# Designing a nanobody against a TPM domain-containing protein

Our target was a TPM domain-containing protein from Gammaproteobacteria.

Target sequence: GEQQPGALEAKSGAQLAVLLVPTTGDDSIEEYAVRTFEKWKLGQKKVDDGVLLLVAKNDRTLRIEVGYGLEEAITDVQAGRIISEQITPQFRQGYFYGGIQAGVDSLVQLIDAEKNPD

Starting nanobody, numbered sequentially along the chain: QVQLQESGGGLVQAGGSLRLSCAASGSTIENYNVGWYRQAPGKLRELVAAIYVIAPDEYADSVKGRFTISRDNAKNTVYLQMNSLKAEDTAVYYCNAKDAITGSTENYWGQGTQVTVSS

Computed backbone of the complex, before any changes:
Amino acid sequence: GEQQPGALEAKSGAQLAVLLVPTTGDDSIEEYAVRTFEKWKLGQKKVDDGVLLLVAKNDRTLRIEVGYGLEEAITDVQAGRIISEQITPQFRQGYFYGGIQAGVDSLVQLIDAEKNPD
Amino acid sequence: QVQLQESGGGLVQAGGSLRLSCAASGSTIENYNVGWYRQAPGKLRELVAAIYVIAPDEYADSVKGRFTISRDNAKNTVYLQMNSLKAEDTAVYYCNAKDAITGSTENYWGQGTQVTVSS
Repeated sequence: GEQQPGALEAKSGAQLAVLLVPTTGDDSIEEYAVRTFEKWKLGQKKVDDGVLLLVAKNDRTLRIEVGYGLEEAITDVQAGRIISEQITPQFRQGYFYGGIQAGVDSLVQLIDAEKNPD
Repeated sequence: QVQLQESGGGLVQAGGSLRLSCAASGSTIENYNVGWYRQAPGKLRELVAAIYVIAPDEYADSVKGRFTISRDNAKNTVYLQMNSLKAEDTAVYYCNAKDAITGSTENYWGQGTQVTVSS
């Protein structure tokens, strides 16, 4: 199985991490994402500006977990659109890391827009 | 809160075809991984085919090239087209849906539809 999950610092100064696991086991992907978010202390303490892209490859599940400080910049609707428009098409063709990169690029773009509105 | 209803089973001669339908209600299943499973008497339930949100479609080796899974989001329905049917395809076929995105761990199952292939 996959044993080397990774985390990324955000390119824009916000904390963006990507974690690939084989499975979340008995936990929902949401529960796993929240615990990872807290364990890794994503985002700055007072701002809570972290984002986690979590993929459970063997479960075929994916979650974008957004810290409270970025909820206005990355809404549930926008996260859903990133998944359906950027990630899913690549994944369904078998381009796993391409889908991850497209998702990361889209998230970084939203984070950058929040920091630099014009 | 998702309810699944299978249909399209029946008796068919070997070499024939059937199309199974899994109609969902209560919520749209666009963001769900949907699988067709089958269980013959005295055997374990096994995956036949799955259509995933974030992965390519999957097929059991025993049905590759003969079965095709597809999704119609407008009708909130997943189909299993079964061609070149064999006696060993005889089973109750079940539809399963599991949310791929929002984190629910609930597996939703239909009641099943019988497929019987006569030789």

Nothing here rests on binding measurements; every structure and effect is a prediction.

## A55S and I101V

We begin with A55S in CDR2 and I101V in CDR3, which together came out ahead in the prediction. Serine, like alanine, only grazed target R60, F91 and R92, and the smaller valine still rested against target I83. Nearby, binder I54 reached target K57, while binder Y52 lost its backbone hydrogen bond to target R92. These small shifts did not clearly explain the gain. Both replacements were carried forward.

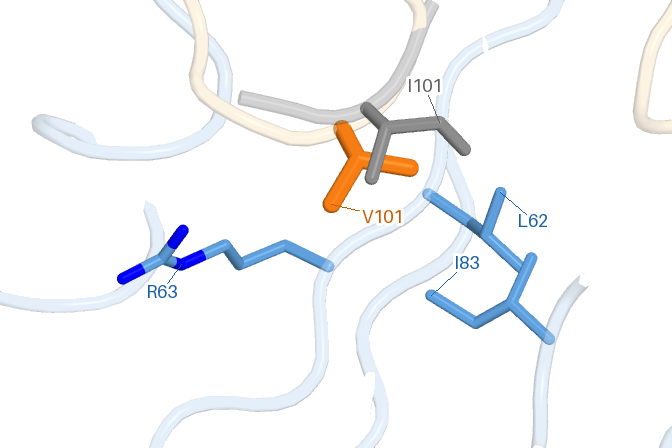
I101V near target L62, R63 and I83, with the old side chain gray, the new one orange and target residues blue. Throughout, dashed lines are the polar contacts of just the one model drawn; some don't hold up in repeat predictions, and the text doesn't count them.

## D57E

For D57E in CDR2, the predicted effect was strongly negative. The aspartate had formed a salt bridge with target R92, whereas the variant could not be placed reliably on the target. Glutamate keeps the charge but is one carbon longer, so reach may have mattered here. D57 stayed.

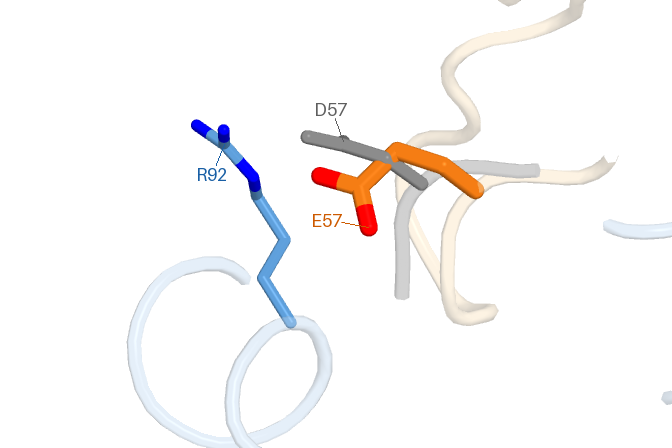
D57E beside target R92.

## V101M and G103N

The CDR3 pair V101M and G103N was predicted to be tolerated, with no real gain. Methionine kept valine's contact with target I83, added target L62 and made a backbone hydrogen bond to target R63. Position 103 remained peripheral, with asparagine merely brushing target E30. The extra contacts brought no net advantage, and neither replacement was kept.

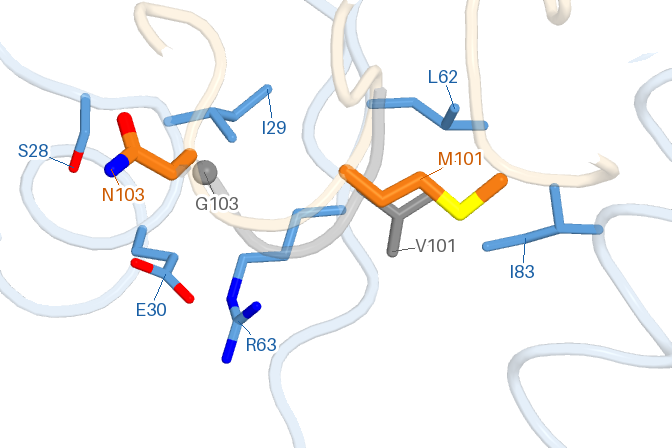
V101M and G103N with target S28, I29, E30, L62, R63 and I83.

## I54T

Back in CDR2, I54T was computed to be highly favorable. Isoleucine had lain against target K57, the strand residues R60, T61 and L62, and F91 on a helix. Threonine kept all but K57. It is branched like isoleucine but smaller and more polar, which may have suited a tight spot bordered by both backbone and hydrophobic side chains. This became the best design so far.

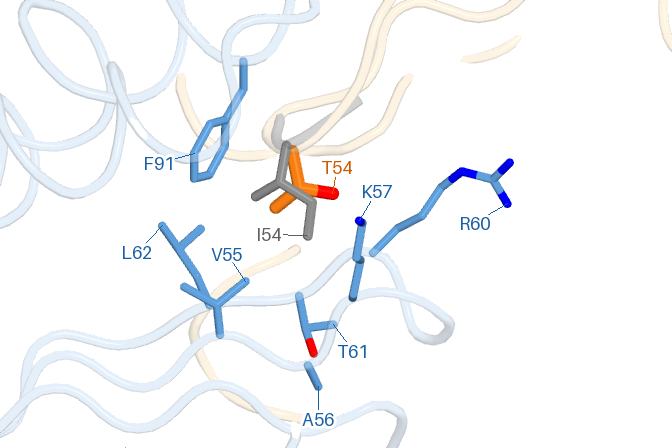
I54T among target V55, A56, K57, R60, T61, L62 and F91.

## Y52L and E58Q

With Y52L and E58Q in CDR2, the variant came out far behind in the prediction. The tyrosine had leaned on target R60, which the glutamate only just reached in this model. The variant gave no trustworthy binding arrangement. Removing both an aromatic ring and a negative charge near an arginine may have been costly, but their effects could not be separated. Both replacements were dropped.

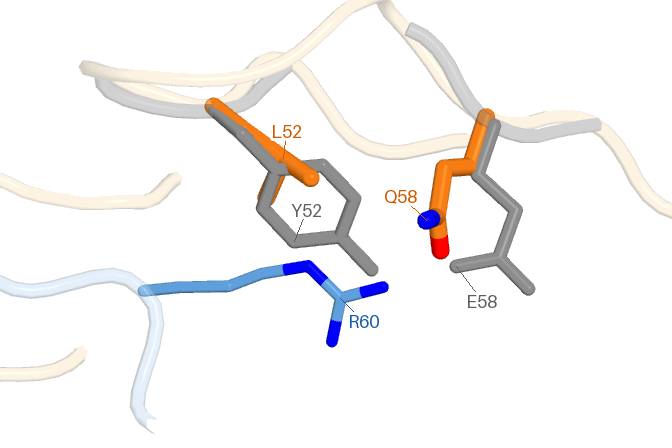
Y52L and E58Q near target R60, with the variant laid onto the earlier design's pose.

## V53M and S55V

Together, V53M and S55V in CDR2 were predicted to be very damaging. Methionine retained the backbone hydrogen bond to target T88 and added side-chain contact with target L62 and T88, while the new valine pressed against target R60. But binder N31 lost its hold on target G80 and I83, and binder R71 came close to the like-charged target R92. The added bulk may have disturbed the wider fit. Neither replacement was kept.

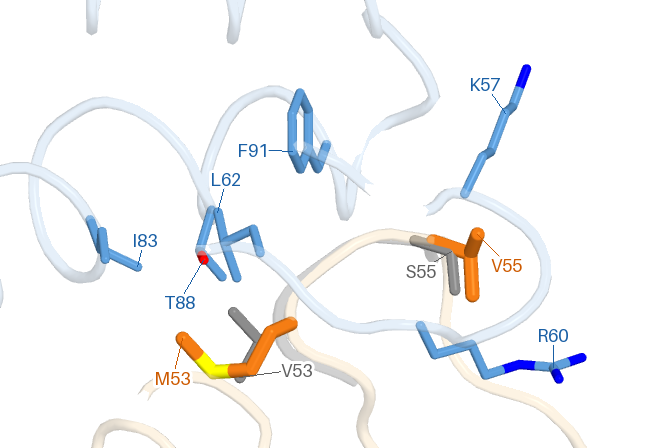
V53M and S55V with target K57, R60, L62, I83, T88 and F91.

## I51L and T54F

The CDR2 combination of I51L and T54F was computed to be highly unfavorable. Isoleucine had touched target R92, and threonine had nestled between the target's strand and F91; now no dependable complex emerged. A phenyl ring plausibly overfilled the threonine's site, although the leucine may also have contributed. The best design so far stood.

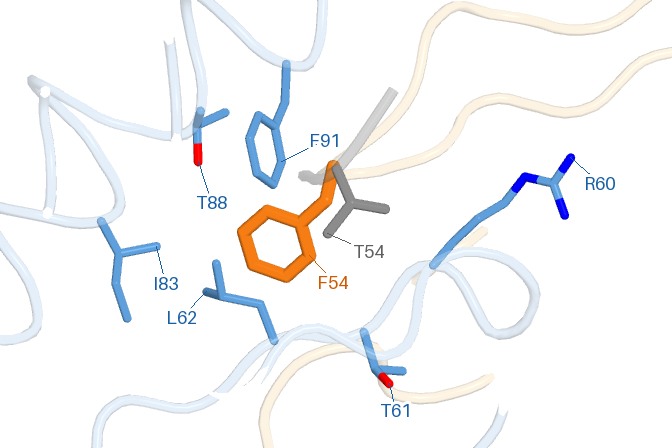
T54F among target R60, T61, L62, I83, T88 and F91.

## I51E and V53S

Also in CDR2, I51E with V53S came out about level in the prediction. Glutamate preserved the contact with target R92 and added a salt bridge, while serine kept the bond to target T88, which needs only the binder's backbone. Elsewhere, binder E30 gained a hydrogen bond to target S84, and binder T54 bonded to the backbone of target K57. The cost of taking polar groups out of water may have offset these gains. The pair was not carried forward.

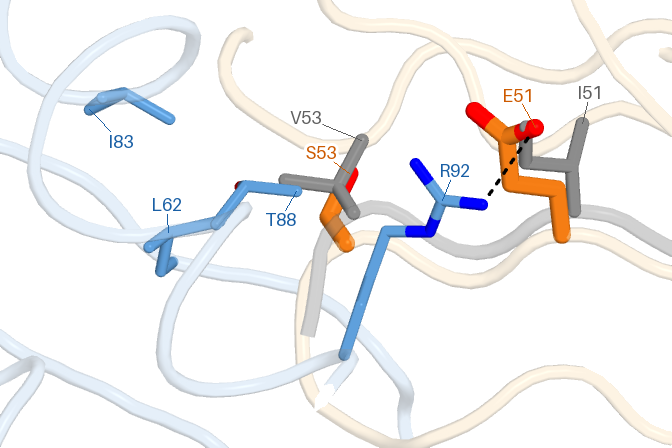
I51E and V53S with target L62, I83, T88 and R92.

## I51W and T102S

The predicted effect of I51W in CDR2 with T102S in CDR3 was positive. Tryptophan took over isoleucine's contact with target R92, and its broad ring is well suited to lying against an arginine. Serine, like threonine, hardly met target E30 and R63. Binder Y52 regained its backbone bond to target R92, and binder E30 hydrogen-bonded to target S84. Neither replacement could be credited alone, and both entered the best design so far.

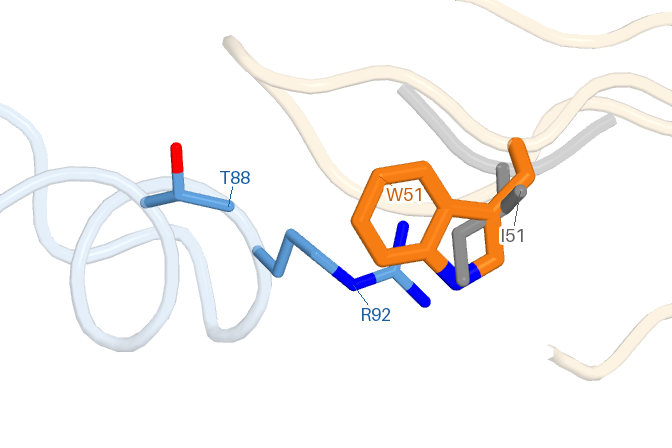
I51W beside target T88 and R92.

## V53I

On its own, V53I in CDR2 was predicted to be neutral. Isoleucine added contact with target L62 and T88 while retaining valine's backbone hydrogen bond to T88. That bond had survived every replacement here and perhaps mattered more than the extra packing. Valine stayed.

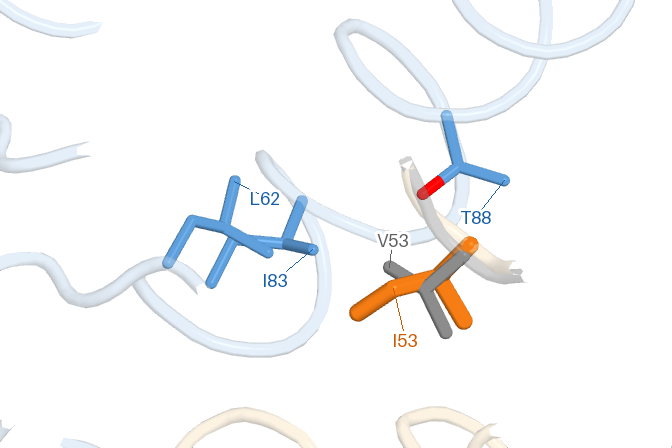
V53I with target L62, I83 and T88.

## S55W

S55W in CDR2 came out a long way behind in the prediction. Where serine had made only glancing contact, tryptophan spread across target V55, R60, T61, L62 and F91. Binder T105 reached target S28, but in CDR1, binder E30 let go of target S84, and binder N31 lost its bond to the backbone of target G80. The ring seemed to win its contacts at the expense of the opposite edge of the interface. Serine remained.

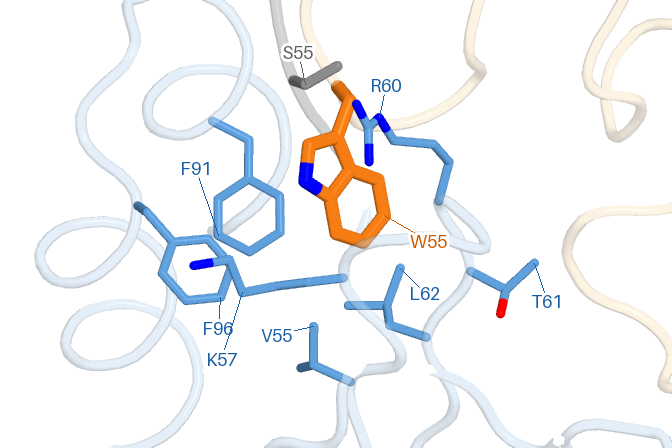
S55W among target V55, K57, R60, T61, L62, F91 and F96.

## E30L and S102W

Combining E30L in CDR1 with S102W in CDR3 was computed to be unfavorable. Leucine still touched target S84 but could not make glutamate's hydrogen bond. Tryptophan, replacing a largely idle serine, reached target I29 and bonded through its backbone to target L62 and R63. Meanwhile, binder V101 lost the backbone bond it had been making to target R63, and binder T54 lost contact with target T61. The losses apparently outweighed the gains, and the variant was set aside.

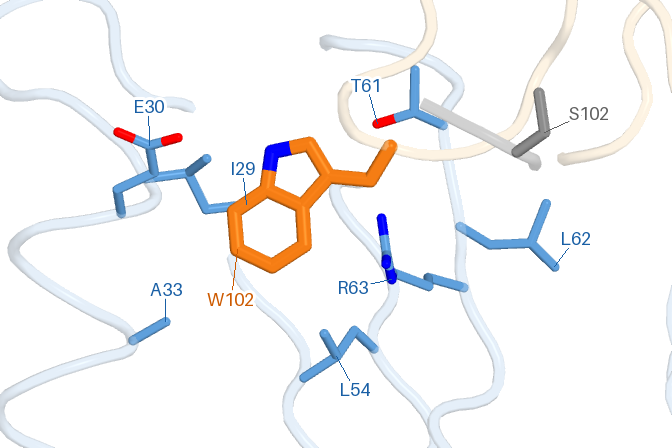
S102W with target I29, E30, A33, L54, T61, L62 and R63, with the old binder laid onto the new pose.

## N31L

In CDR1, N31L was predicted to be tolerated, leaving the outcome about the same. Asparagine had touched target I83 and hydrogen-bonded to the backbone of target G80. Leucine instead lay along that helix at G80, I83 and S84, apparently an even trade of a polar bond for packing. N31 was retained.

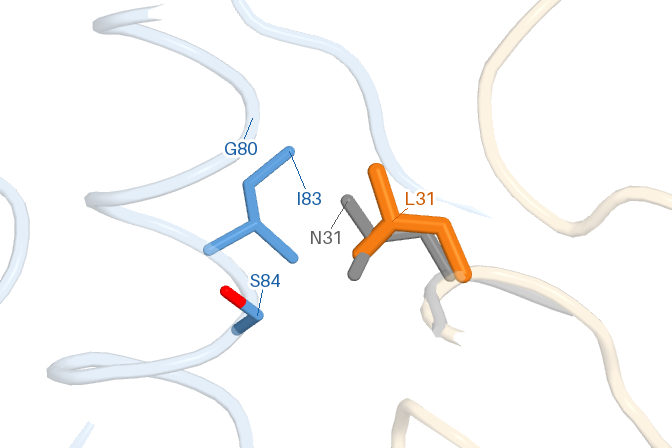
N31L beside target G80, I83 and S84.

## T54S and S55A

For T54S with S55A in CDR2, the predicted effect was negative. Serine 54 bonded to the backbone of target R60 and still touched target F91, but gave up threonine's packing along the strand. Position 55 remained marginal. Binder P56 lost target G94, and binder E58 lost the salt bridge it had by then re-formed with target R60. Threonine's methyl group may have helped fill the site, though the alanine could share the blame. Neither replacement was kept.

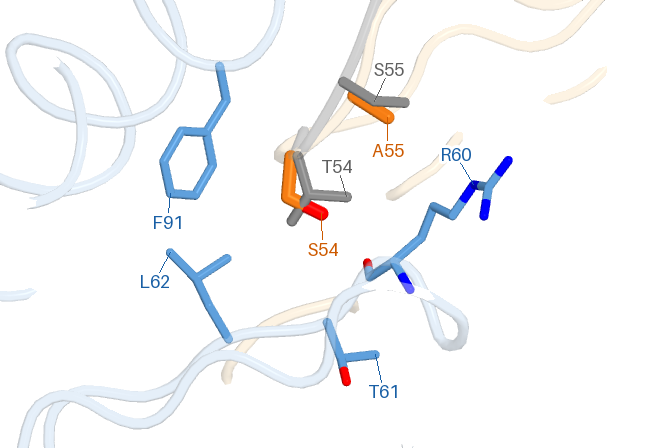
T54S and S55A with target R60, T61, L62 and F91.

## V101Y

V101Y in CDR3 was predicted to be severely damaging. Tyrosine touched target L62 as well as I83, but valine's backbone bond to target R63 disappeared and the nanobody settled in a different position. Binder E30 and N31 lost their hydrogen bonds to target S84 and G80. A site that had accepted flexible methionine probably could not accommodate a rigid ring. Valine stayed.

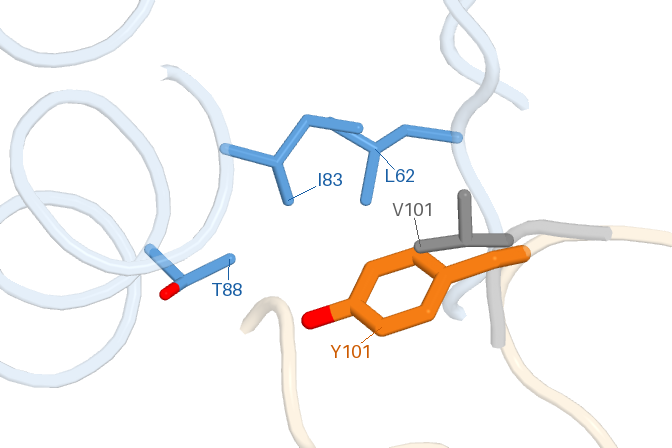
V101Y with target L62, I83 and T88.

## Y52S and P56S

Y52S with P56S in CDR2 came out neither ahead nor behind in the prediction. Serine 52 kept the backbone bond to target R92 but lost tyrosine's contact with target R60. Serine 56 gave up proline's packing against target R92 and G94. Binder S55 gained a backbone bond to target R92, which may have compensated. The aromatic ring at 52 was therefore dispensable, at least in this combination. The pair was not adopted.

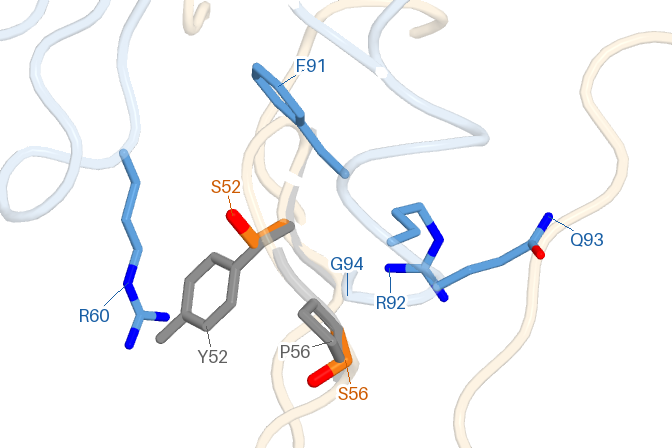
Y52S and P56S with target R60, F91, R92, Q93 and G94.

## The final design and what this target wants

The best design overall carried I51W, I54T, A55S, I101V and T102S. It came out far ahead of the start in the prediction, with a confidently modelled interface.

Final sequence: QVQLQESGGGLVQAGGSLRLSCAASGSTIENYNVGWYRQAPGKLRELVAAWYVTSPDEYADSVKGRFTISRDNAKNTVYLQMNSLKAEDTAVYYCNAKDAVSGSTENYWGQGTQVTVSS

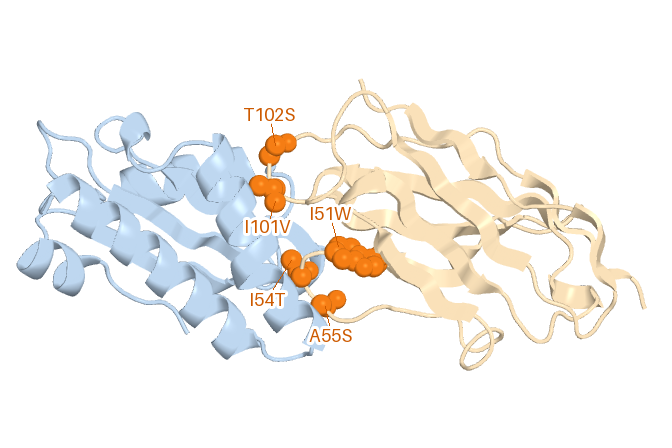
The final complex, with the target pale blue, the binder pale orange and side chains that differ from the start as orange spheres.

So what did the predictions favor? At the center, they favored a compact, branched, partly polar residue at binder position 54, between target R60–L62 and F91. Threonine there was the clearest single gain. Beside it, position 55 did best when small.

The target's arginines organized much of the rest. Target R92 met binder W51, P56 and D57, with aspartate strongly preferred over glutamate at 57, while target R60 met binder N33, Y52 and E58. Backbone bonds from binder V53, A100 and V101 held target T88, L62 and R63. Position 53 accepted some variety, and 101 suited an aliphatic side chain against target I83. In CDR1, the favored designs had binder E30 bonded to target S84, while either asparagine or leucine served at 31.

The predictions argued against large rings at 55 and 101, and probably at 54. Extra local contact repeatedly failed to help, especially when CDR1 lost its grip on the target helix.